Mutations in a nanobody directed at a Bacteroidota acyl carrier protein

Target sequence: MEKEIKLGVYRILRKLGVNREEIYPEAKFNTDYFFDDMDWNCFLFFIESKFNISISDDEQKELVTVANTIDIVDRHVHAMHIN

Starting nanobody sequence: QVQLQESGGGLVQAGGSLRLSCAASGSLDDVLLMGWYRQAPGKEREFVAGILDDEYINYADSVKGRFTISRDNAKNTVYLQMNSLKPEDTAVYYCAVMVLVPSGGSGYRGRLEDYWGQGTQVTVSS

Residues are numbered sequentially along each chain, not by an antibody scheme. In the starting complex, the nanobody's CDR1, CDR2 and framework residue F47 meet a helical, aromatic patch formed by target F45 and F46, flanked by K15 and K50. CDR3 covers target M38, D39 and C42 and reaches the loops containing G17 to N19 and F35.

All structures and outcomes here come from computation, and no affinity is measured. Every mutation is in the nanobody. Each variant is built on and compared with the reference, the best design up to that point.

The L52G/D54E variant is predicted to bind far more avidly than the starting design. In CDR2, L52 rests against target F46, whereas glycine only grazes F45 and F46. Position 54 makes no lasting contact with either side chain, but neighboring D53 gains a salt bridge to target K15. Removing the leucine may let the loop settle closer, although the mutations are not separated. Both enter the reference.

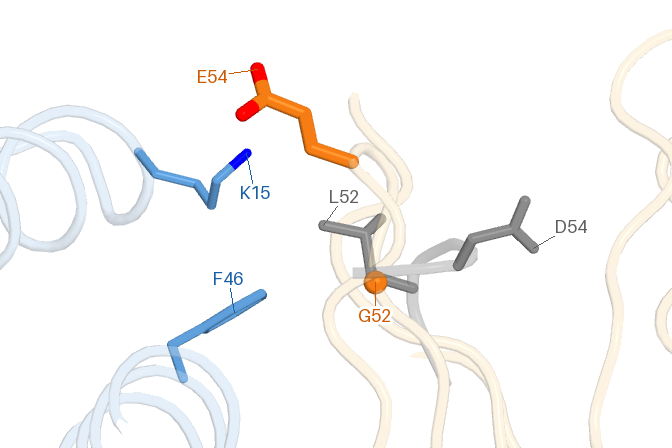
L52G and D54E near target K15 and F46, with old side chains in gray, new ones in orange and target residues in blue. The close-ups each come from a single predicted structure, whose polar contacts are dashed; the discussion ignores those that don't recur across predictions.

Predicted affinity for Y56F/R109D declines from the reference. In CDR2, F56 keeps most of the tyrosine's packing, exchanging target K15 for F45. In CDR3, R109 forms a salt bridge with target D39 and hydrogen bonds to the Y33 and F34 backbone. Aspartate loses these, contacting G17 and N19 instead. Reversing the charge near an acidic residue is the likelier cause, and the reference stands.

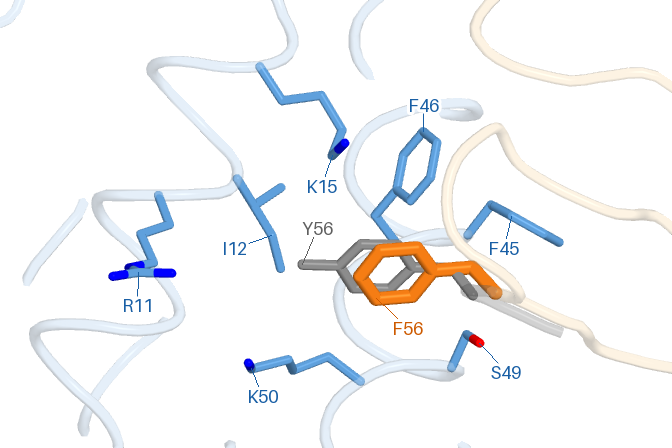
Y56F with target R11, I12, K15, F45, F46, S49 and K50.

In the modelled complex, Y108R/L112V binds more favorably than the reference. In CDR3, Y108 lies against target F34, whereas arginine pairs with D39, hydrogen bonds to the L16 and Y33 backbone, and lies along V18, Y33 and F35. Nanobody R109 gives up its Y33 and F34 bonds for a backbone bond with G17. V112 keeps the leucine's contacts with target M38, D39 and C42 and adds a backbone hydrogen bond to D39. Arginine appears well matched to this acidic, carbonyl-lined site, and the smaller valine may ease approach. Both are carried forward.

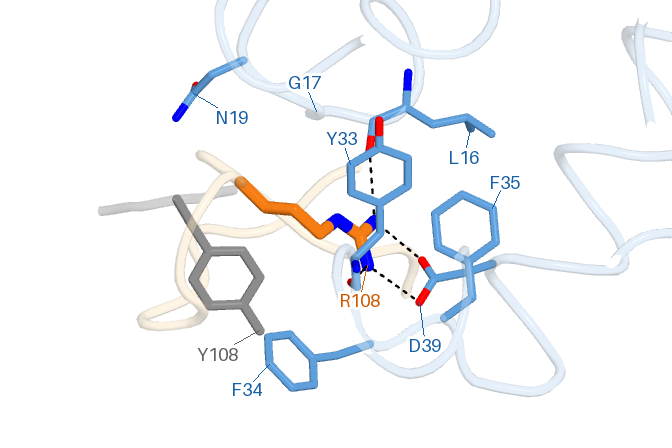
Y108R with target L16, G17, N19, Y33, F34, F35 and D39.

Against the reference, G52D/D53E loses on computed affinity. D52 contacts target F46, and E53 preserves the salt bridge to K15, but nanobody Y56 comes away from F46 and K50. A carboxylate is a poor partner for a phenyl ring, and any added bulk at 52 may displace the loop. Neither mutation is kept.

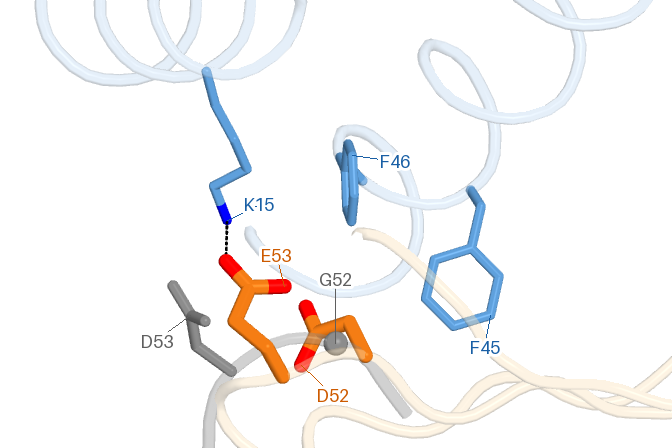
G52D and D53E with target K15, F45 and F46.

The N58T/R111S substitutions greatly reduce predicted affinity. T58 in CDR2 still meets target F45, and position 111 in CDR3 remains only marginally in touch with D39. Elsewhere, nanobody F47 loses target F45, G107 loses its backbone bond to N19, and R108 loses its bond to L16. The damage seems indirect, as the mutated residues' own contacts do not explain it. The reference is unchanged.

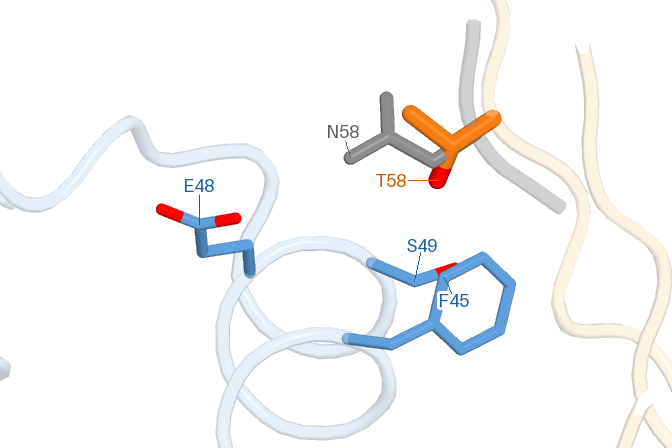
N58T with target F45, E48 and S49.

The modelled interaction is essentially unaffected by S106N/G107A in CDR3. S106 only skims target D32 and F34, while N106 bonds to N19 through its backbone. A107 retains the glycine's backbone pairing with N19, bonds further to that residue and touches E22. Nanobody D53 loses its salt bridge to target K15, which may offset these gains. The variant is not adopted.

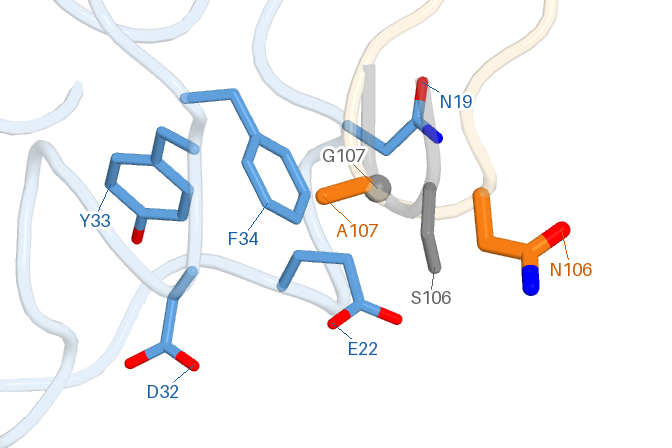
G107A and S106N with target N19, E22, D32, Y33 and F34.

The S106T/G107P variant is likely to bind about as well as the reference, which stays in place. T106 remains peripheral. P107 preserves the backbone pairing with target N19 and adds contact with E22 and F34. Because proline has no amide hydrogen, that pairing presumably uses its carbonyl. The additional contacts bring no clear benefit.

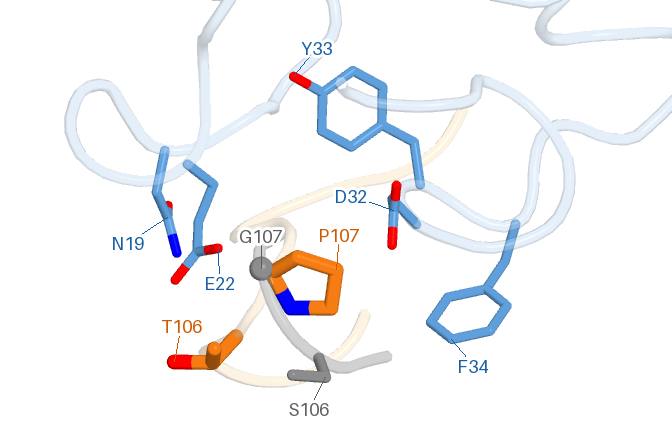
G107P and S106T with target N19, E22, D32, Y33 and F34.

For G107S/V112L, computed affinity falls below the reference. S107 loses the backbone bond to target N19. The restored L112 still covers M38, D39 and C42 but lacks the valine's backbone bond to D39, and nanobody R108 loses its hold on V18 and the L16 and Y33 backbone. The longer leucine may push CDR3 out of place, though serine could contribute. Both are discarded.

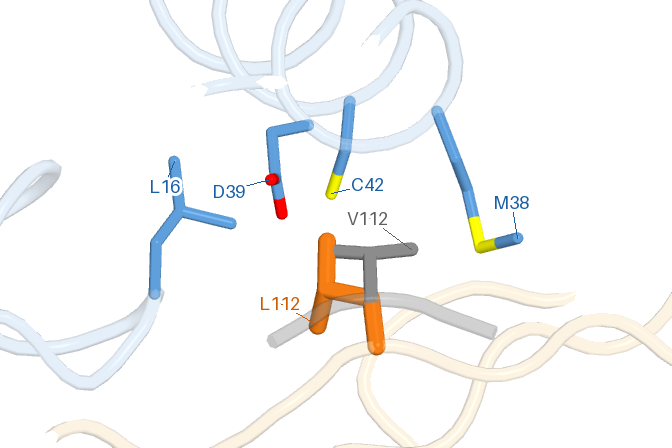
V112L with target L16, M38, D39 and C42.

In the predicted complex, Y56P/D114F binds far less favorably than the reference. Y56 spans target K15, F46, S49 and K50, whereas proline reaches only F45 and F46 and constrains the backbone. In CDR3, F114 contacts target M38 just as aspartate does. Loss of the broad aromatic ring at 56 is the more plausible cause. The reference is retained.

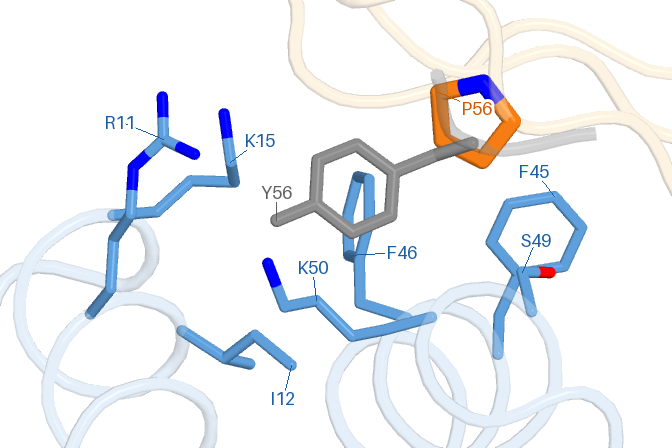
Y56P with target R11, I12, K15, F45, F46, S49 and K50.

Against the reference, G107Y/R111L loses on predicted affinity and is set aside. Y107 keeps the backbone bond to target N19 and adds contact with E22 and F34, while L111, like arginine, hardly reaches D39. These contacts do not account for the decline. Tyrosine may be too bulky, or removing a positive charge near the acidic patch may be costly.

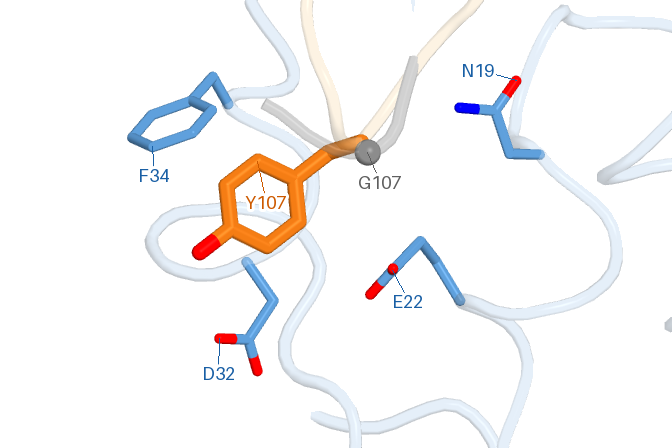
G107Y with target N19, E22, D32 and F34.

The S106Y/R108F substitutions lower predicted affinity. Y106 finds no stable partner. F108 sits against target E22 and F34 and bonds to N19 through its backbone, but cannot reproduce the arginine's D39 salt bridge or its bonds to L16 and Y33. Nanobody G107 and R109 also lose their backbone pairings. This supports a need for arginine's charge and hydrogen-bond donors, and the reference keeps R108.

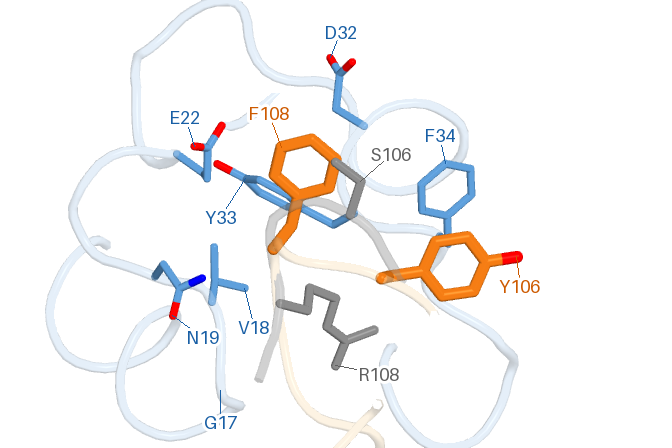
R108F and S106Y with target G17, V18, N19, E22, D32, Y33 and F34.

The modelled interaction benefits from L33M/D114T. M33 in CDR1 contacts target F45 as leucine does, T114 keeps the contact with M38, and nanobody Y56 now also reaches F45. Flexible methionine may fit the ring better, and threonine removes a negative charge beside a hydrophobic residue, but neither effect is isolated. Both join the reference.

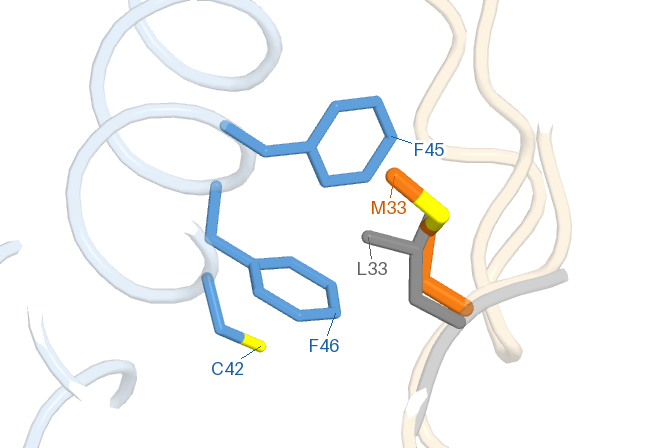
L33M with target C42, F45 and F46.

The Y56F/G107T variant is expected to bind about as avidly as the reference. F56 preserves the tyrosine's contacts with target K15, F45, F46, S49 and K50, suggesting that the ring matters more than the hydroxyl. T107 keeps the bonds to N19, touches E22 and hydrogen bonds to the target D32 backbone, without net gain. The reference stands.

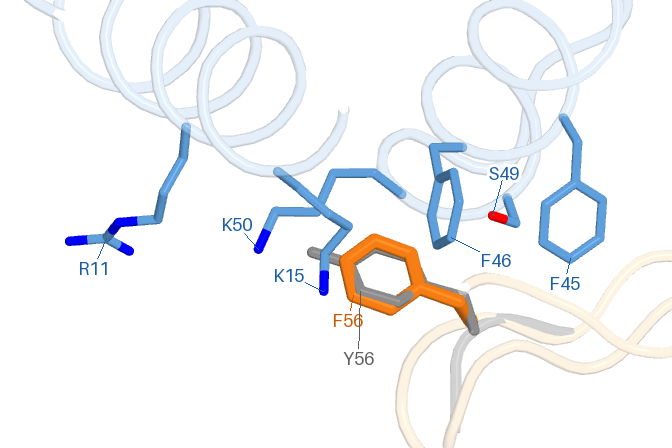
Y56F with target R11, K15, F45, F46, S49 and K50.

Predicted affinity for Y56F/R109S shows no clear departure from the reference, and the variant is not kept. F56 loses only target K15. S109 gives up the arginine's bond to the target R14 backbone but retains the backbone pairing with G17 and bonds to N19. With R108 now serving target D39, the arginine at 109 appears dispensable.

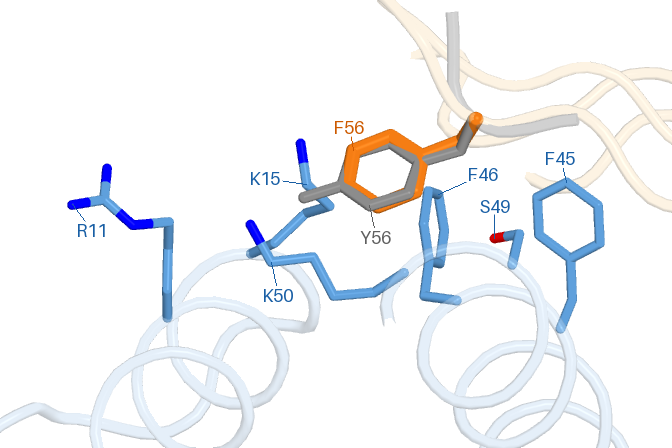
Y56F among target R11, K15, F45, F46, S49 and K50.

In the computed complex, E54Q/Y56F binds about as favorably as the reference. Neither glutamate nor glutamine at 54 engages the target consistently, and F56 again keeps every partner except K15. The charge at 54 and the hydroxyl at 56 both seem to matter little. The reference is unchanged.

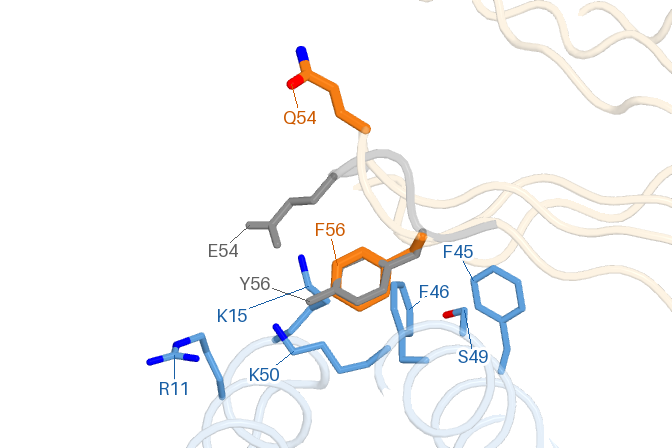
Y56F and E54Q with target R11, K15, F45, F46, S49 and K50.

Against the reference, L100N/R111T loses on predicted affinity. L100 in CDR3 covers target L16 and G17, and asparagine trades this for a hydrogen bond to the L16 backbone, probably a poor exchange for nonpolar contact. T111 remains at the fringe, near L16 and D39, although the lost charge may also count. Neither mutation is retained.

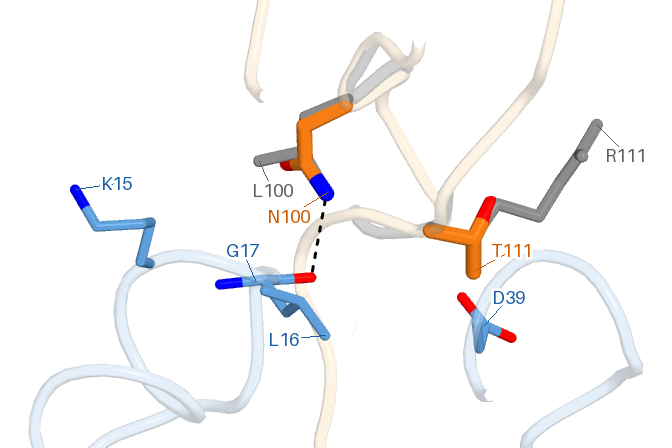
L100N and R111T with target K15, L16, G17 and D39.

The best design carries L33M, L52G, D54E, Y108R, L112V and D114T. Its interface is modelled with confidence, and it is predicted to bind far better than the starting nanobody.

Final sequence: QVQLQESGGGLVQAGGSLRLSCAASGSLDDVLMMGWYRQAPGKEREFVAGIGDEEYINYADSVKGRFTISRDNAKNTVYLQMNSLKPEDTAVYYCAVMVLVPSGGSGRRGRVETYWGQGTQVTVSS

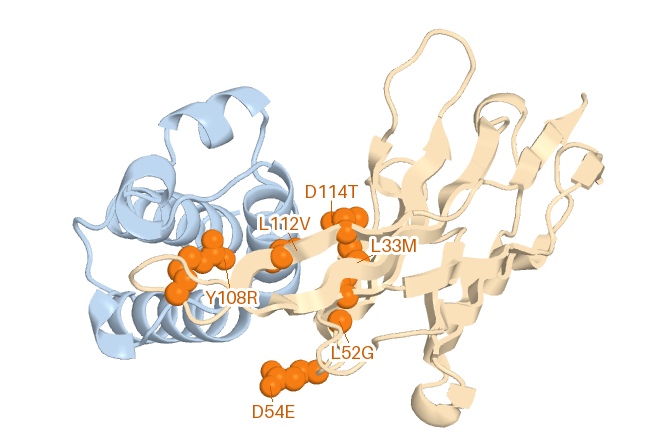
The final complex, with the target in pale blue, the nanobody in pale orange and side chains that differ from the start as orange spheres.

The predictions favor a binder that surrounds target F45 and F46 with nonpolar side chains: nanobody L32, M33, F47 and an aromatic ring at 56, with N58 alongside and glycine leaving room at 52. In CDR3 they favor arginine at 108 to meet target D39 and nearby backbone carbonyls, backbone pairing of 107 and 109 with target N19 and G17, leucine at 100 over L16, compact valine at 112 against M38 and C42, and threonine at 114. Positions 54, 106 and 107 tolerate several modest changes, as does 109 once R108 is present. The predictions disfavor proline at 56, aspartate at 52 or 109, an aromatic residue at 108 and asparagine at 100, and every variant replacing R111 fares worse despite its slight contact. Because all mutations come in pairs, these individual preferences remain inferences.